# Varying an antibody Fv against the enamine deaminase RidA

The target is the enamine deaminase RidA from Pseudomonadota: MTITRFPYEGLGRCEAVVSNGLVYAVATDPQNADGILAQTKNALDELRRILEKAGSGKPGLLQATVYLNNITQKSEMDAIWIDWIGPEKNWPQRACVGVDLDKGCLIEIVVTAKVLRSLGE

The starting Fv, numbered sequentially along each chain, is: VH: QVQLVQSGAEVKKPGASVKVSCKASGYTFISYIMNWVRQAPRQGLEWMGMIMPLLGITRYAQKFKDRVTMTRDTSTSTVYMELSSLRSEDTAVYYCARHGDAGGGLALAYWGQGTLVTVSS VL: DIVMTQTPLSLSVTPGQPASISCRSSESLYDPELPIELYWYLHKPGQPPQLLIYLVSNRYSGVPDRFSGSGSGTDFTLKISRVEAEDVGVYYCMQASPYSSTFGGGTKVEIK

All structures and outcomes here come from computational predictions of the binding interface, not from measurements.

## H:L106→P / L:P35→G

How does this variant, mutated in both the heavy (H:) and light (L:) chains, compare with the start? Binding is likely impaired. H:L106 originally rests against target S75, while L:P35 grazes target I71 and T72. The variant cannot be placed reliably on RidA. Proline restricts a backbone and glycine loosens it, so either loop may change shape. The start remains the parent, the design on which the next variant is built.

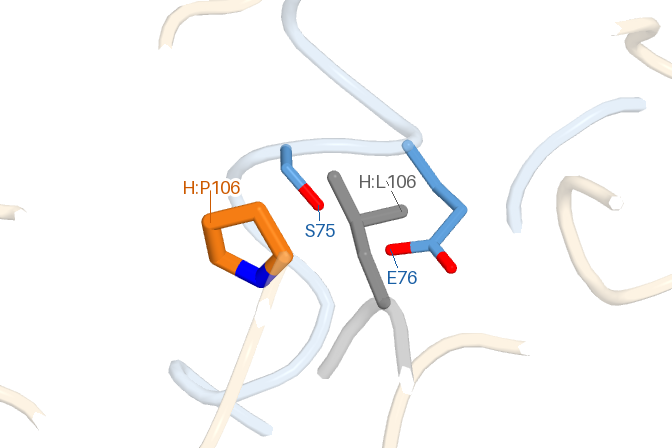
H:L106→P is shown with the old side chain in gray, the new one in orange, and target S75 and E76 in blue. Only one of the repeated predictions is pictured each time, with dashes for its possible hydrogen bonds; a bond that most other predictions lack is treated as absent in the text.

## H:I57→R / L:E33→W

Does this variant gain or lose affinity? It likely loses some. In the parent, H:I57 touches target D83, while L:E33 forms a salt bridge with target K74 and a hydrogen bond to the backbone of target C96. The new binding geometry is uncertain, but tryptophan cannot supply glutamate's negative charge.

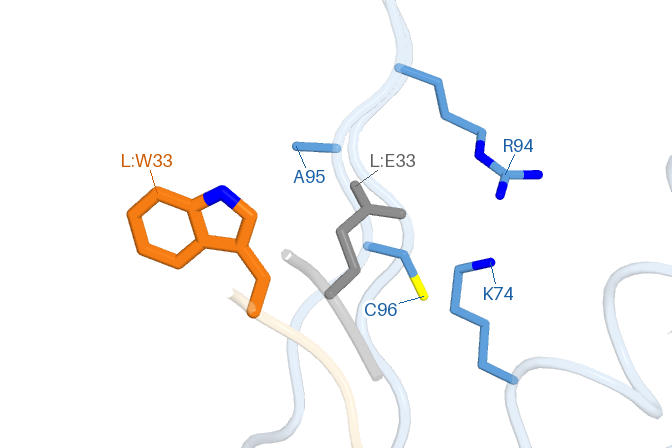
L:E33→W is shown with target K74, R94, A95 and C96.

## H:I30→F / H:I33→G

Do these mutations loosen the binder's hold? Yes, the predicted hold is reduced. Both isoleucines skim target L37, and H:I33 also brushes target E76 and A79. No dependable model of the complex emerges, and such light contacts do little to explain the loss.

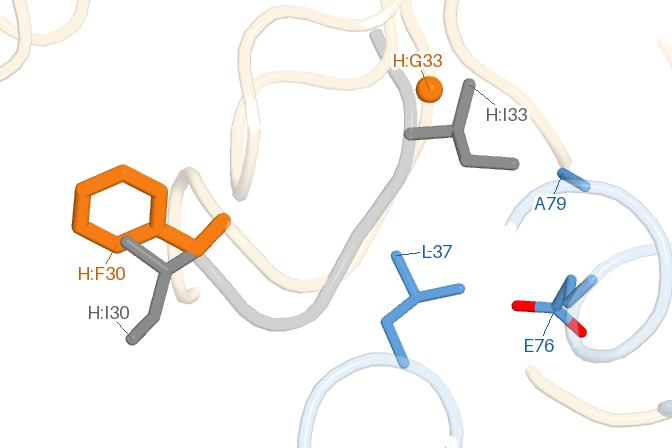
H:I30→F / H:I33→G is shown with target L37, E76 and A79.

## H:L106→F / L:P35→T

Is binding impaired by this pair? Yes, it is predicted to be, and the variant's placement is unclear. Two different pairs have now fared worse here, suggesting that H:L106 against target S75, L:P35 beside target I71 and T72, or both help the loops fit.

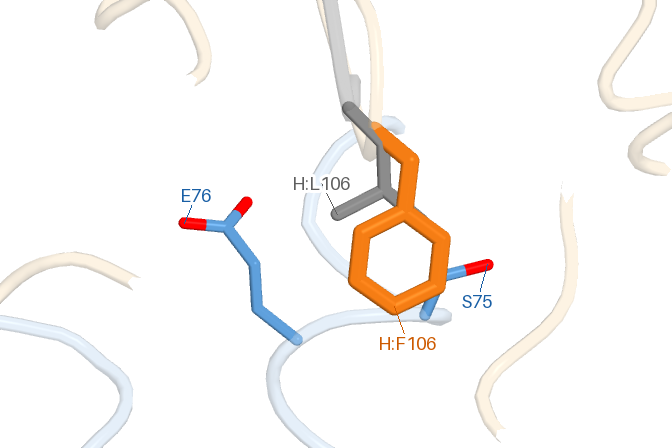
H:L106→F is shown with target S75 and E76.

## H:M52→W / L:P98→L

Does this variant retain less affinity than the parent? Yes, it is expected to. H:M52 sits against target A79, and L:P98 against S75, D78 and I82 of the same helix. Larger side chains may crowd that helix, though there is no trustworthy structure to confirm it.

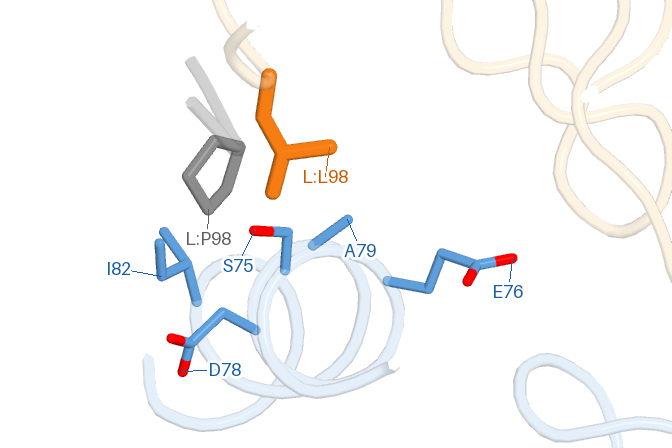
L:P98→L is shown with target S75, D78, A79 and I82.

## H:L55→W / L:Y99→I

How does this pair fare against the parent? Binding is likely impaired. H:L55 normally leans on target K41, and L:Y99 on target I82. Tryptophan adds bulk at one contact while isoleucine removes a ring from the other, but the new arrangement is too uncertain to say which matters.

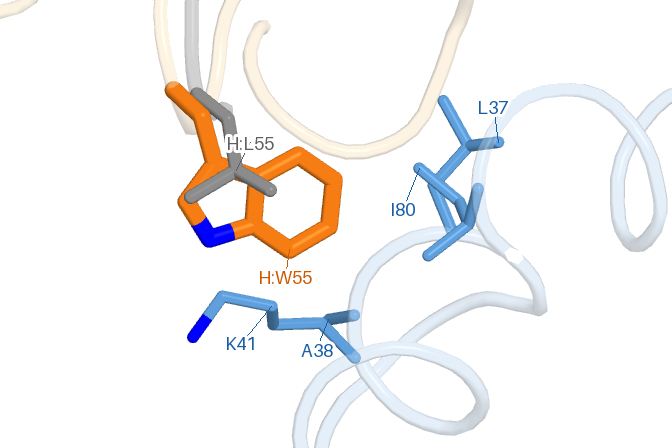
H:L55→W is shown with target L37, A38, K41 and I80.

## H:H99→T / L:L34→A

Is affinity gained or lost here? A large gain is predicted, and this variant becomes the parent. L:L34 lies against target T72 and K74, whereas alanine keeps only the K74 contact. Neither histidine nor threonine at H:99 touches RidA consistently. The contacts alone do not explain the gain, though smaller side chains may let the loops settle better.

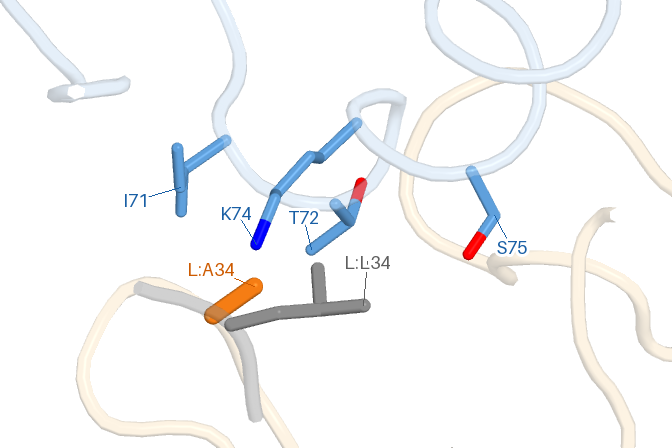
L:L34→A is shown with target I71, T72, K74 and S75.

## H:I30→T / H:S31→N

Do these neighboring mutations weaken the hold? No, the modelled hold becomes firmer, and both are carried forward. H:30 grazes target L37 before and after. H:S31 only brushes target D34 and L37, but asparagine forms a hydrogen bond to D34. Its longer reach and amide group plausibly help, although it is not tested alone.

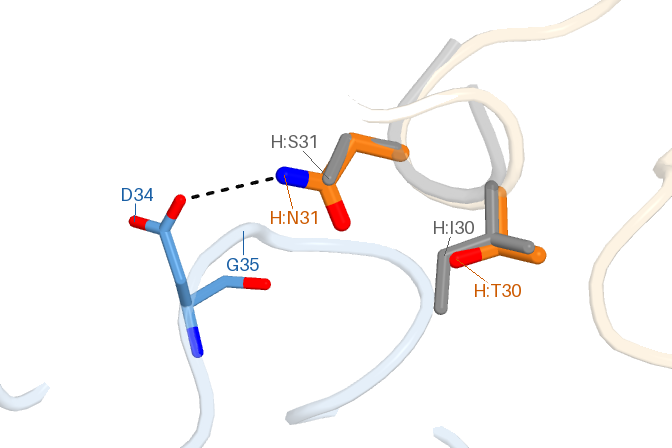
H:I30→T / H:S31→N is shown with target D34 and G35.

## L:D31→S / L:P98→V

Does binding suffer with these mutations? Yes, the prediction is far worse, so the parent stays. Neutral serine gives up the salt bridge from L:D31 to target K74. Nearby, L:E33 loses its packing against target K74 and C96, along with its hydrogen bond to the C96 backbone. Valine at L:98 keeps proline's contacts and adds target S75, so the disruption around K74 seems the likelier cause.

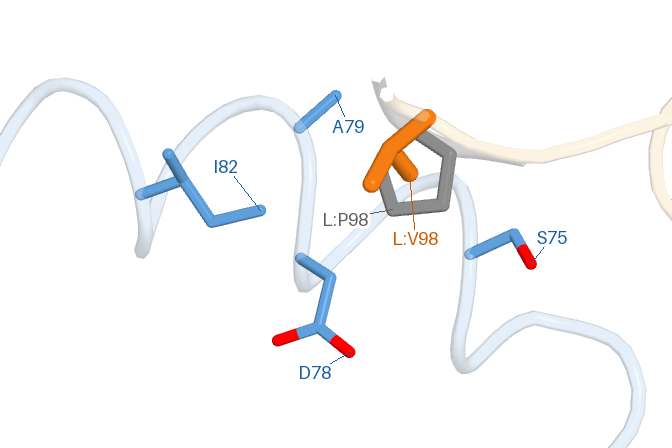
L:P98→V is shown with target S75, D78, A79 and I82.

## L:A34→G / L:Y99→L

Does this variant keep less affinity than the parent? No, it is predicted to keep about the same, and the parent is unchanged. Glycine at L:34 only skims target I71 and K74, while leucine at L:99 preserves the contact with target I82. L:E33 gains a salt bridge to target R94 but also approaches the like-charged target D78, and these effects may offset each other.

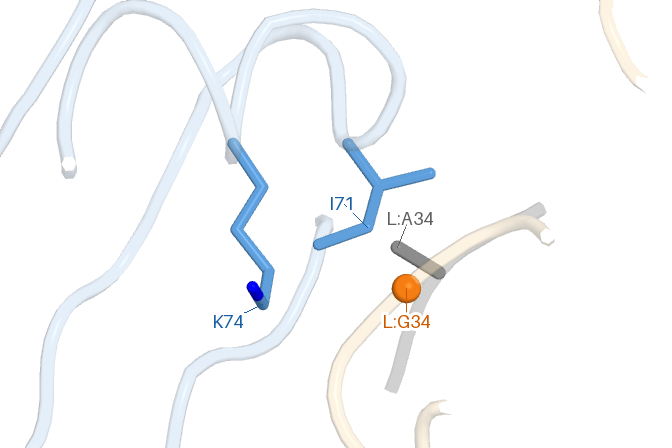
L:A34→G is shown with target I71 and K74.

## H:L55→V / L:E33→D

What do two shorter side chains do to binding? It is likely impaired relative to the parent. Aspartate keeps the salt bridge to target K74 and the hydrogen bond to target C96, but no longer touches A95. Valine still meets target K41, though neighboring H:L54 loses its own contact there. Thinner packing at either site may be the cost.

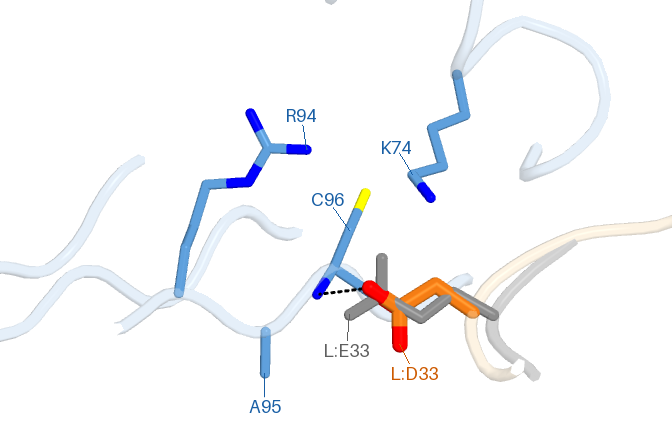
L:E33→D is shown with target K74, R94, A95 and C96.

## H:L55→I / L:P98→T

Does affinity rise or fall with this pair? It likely falls. Isoleucine keeps target K41 and adds I80. Threonine forms a hydrogen bond to the backbone of target S75 but loses proline's contact with I82. Proline's rigid, nonpolar ring may be worth more than the added contacts, although the two mutations cannot be separated.

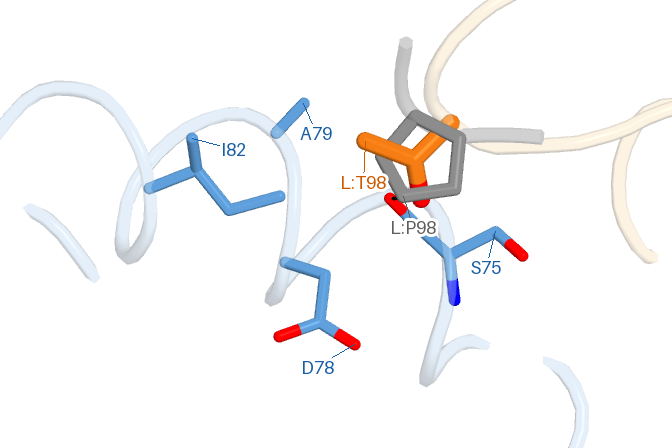
L:P98→T is shown with target S75, D78, A79 and I82.

## H:M52→V / L:Y99→L

Is the hold on RidA reduced here? No, it is predicted to be firmer, making this the new parent. Valine trades methionine's packing against target A79 for glancing contacts with L37, A79 and I80, while H:L55 and H:I57 both gain contact with target I80. Leucine at L:99 again keeps target I82. The smaller valine may let its loop sit closer, but leucine could contribute too.

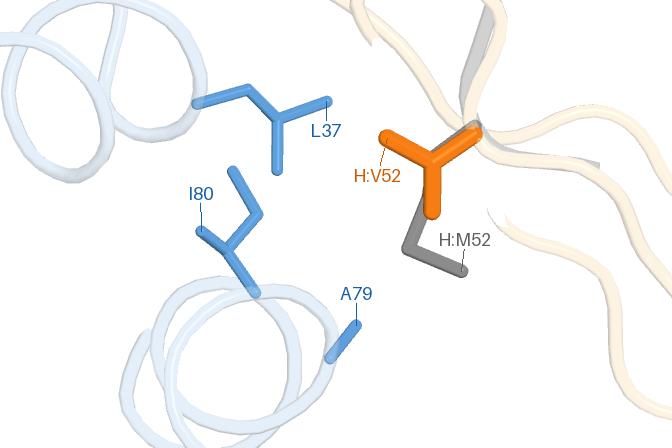
H:M52→V is shown with target L37, A79 and I80.

## H:L55→Y / L:E33→Y

Does the double tyrosine variant retain less affinity? Yes, it is expected to retain far less. H:Y55 preserves the contacts with target K41 and I80. L:Y33, however, merely brushes target I71 and C96, losing both the K74 salt bridge and the backbone hydrogen bond. Those lost polar interactions are the more plausible explanation.

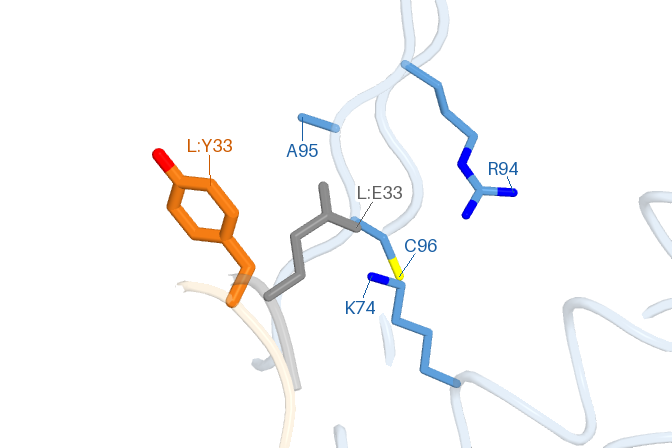
L:E33→Y is shown with target K74, R94, A95 and C96.

## What RidA wants from a binder

The best design carries H:I30→T / H:S31→N / H:M52→V / H:H99→T / L:L34→A / L:Y99→L. Its interface is confidently modelled, and it is predicted to bind far better than the start.

Its sequence is: VH: QVQLVQSGAEVKKPGASVKVSCKASGYTFTNYIMNWVRQAPRQGLEWMGMIVPLLGITRYAQKFKDRVTMTRDTSTSTVYMELSSLRSEDTAVYYCARTGDAGGGLALAYWGQGTLVTVSS VL: DIVMTQTPLSLSVTPGQPASISCRSSESLYDPEAPIELYWYLHKPGQPPQLLIYLVSNRYSGVPDRFSGSGSGTDFTLKISRVEAEDVGVYYCMQASPLSSTFGGGTKVEIK

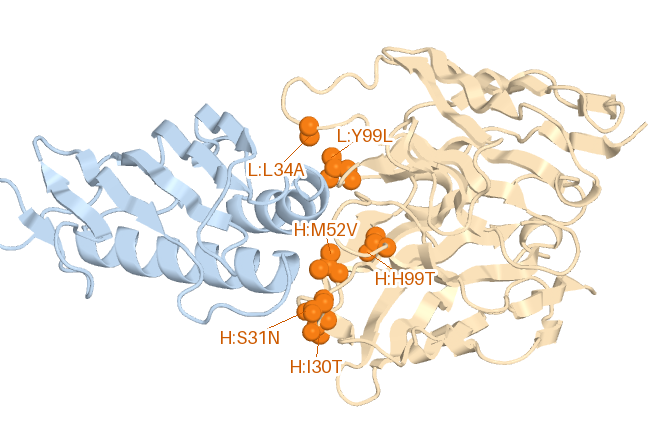
The final complex shows the target in pale blue and the binder in pale orange, with side chains that differ from the start as orange spheres.

The predictions favor two acidic side chains around target K74: aspartate at L:31 and glutamate at L:33, which also reaches the target's C96 backbone. Further hydrogen bonds link H:N31 to target D34, L:E37 to target S75, and the H:G103 backbone to target T72.

Against the target's helices, they favor medium-sized nonpolar side chains. H:L54, H:L55 and H:I57 cover target L37, A38, K41, I80 and D83, while H:I33, H:L106, L:P98 and L:L99 cover target S75, E76, D78 and I82. Compact residues at H:52, H:99 and L:34 accompany the predicted gains.

The predictions disfavor variants that remove either charge beside target K74, replace the prolines at L:35 or L:98, or bring new aromatic bulk to the interface. Because every variant changes two positions, the preference at any single one remains an inference.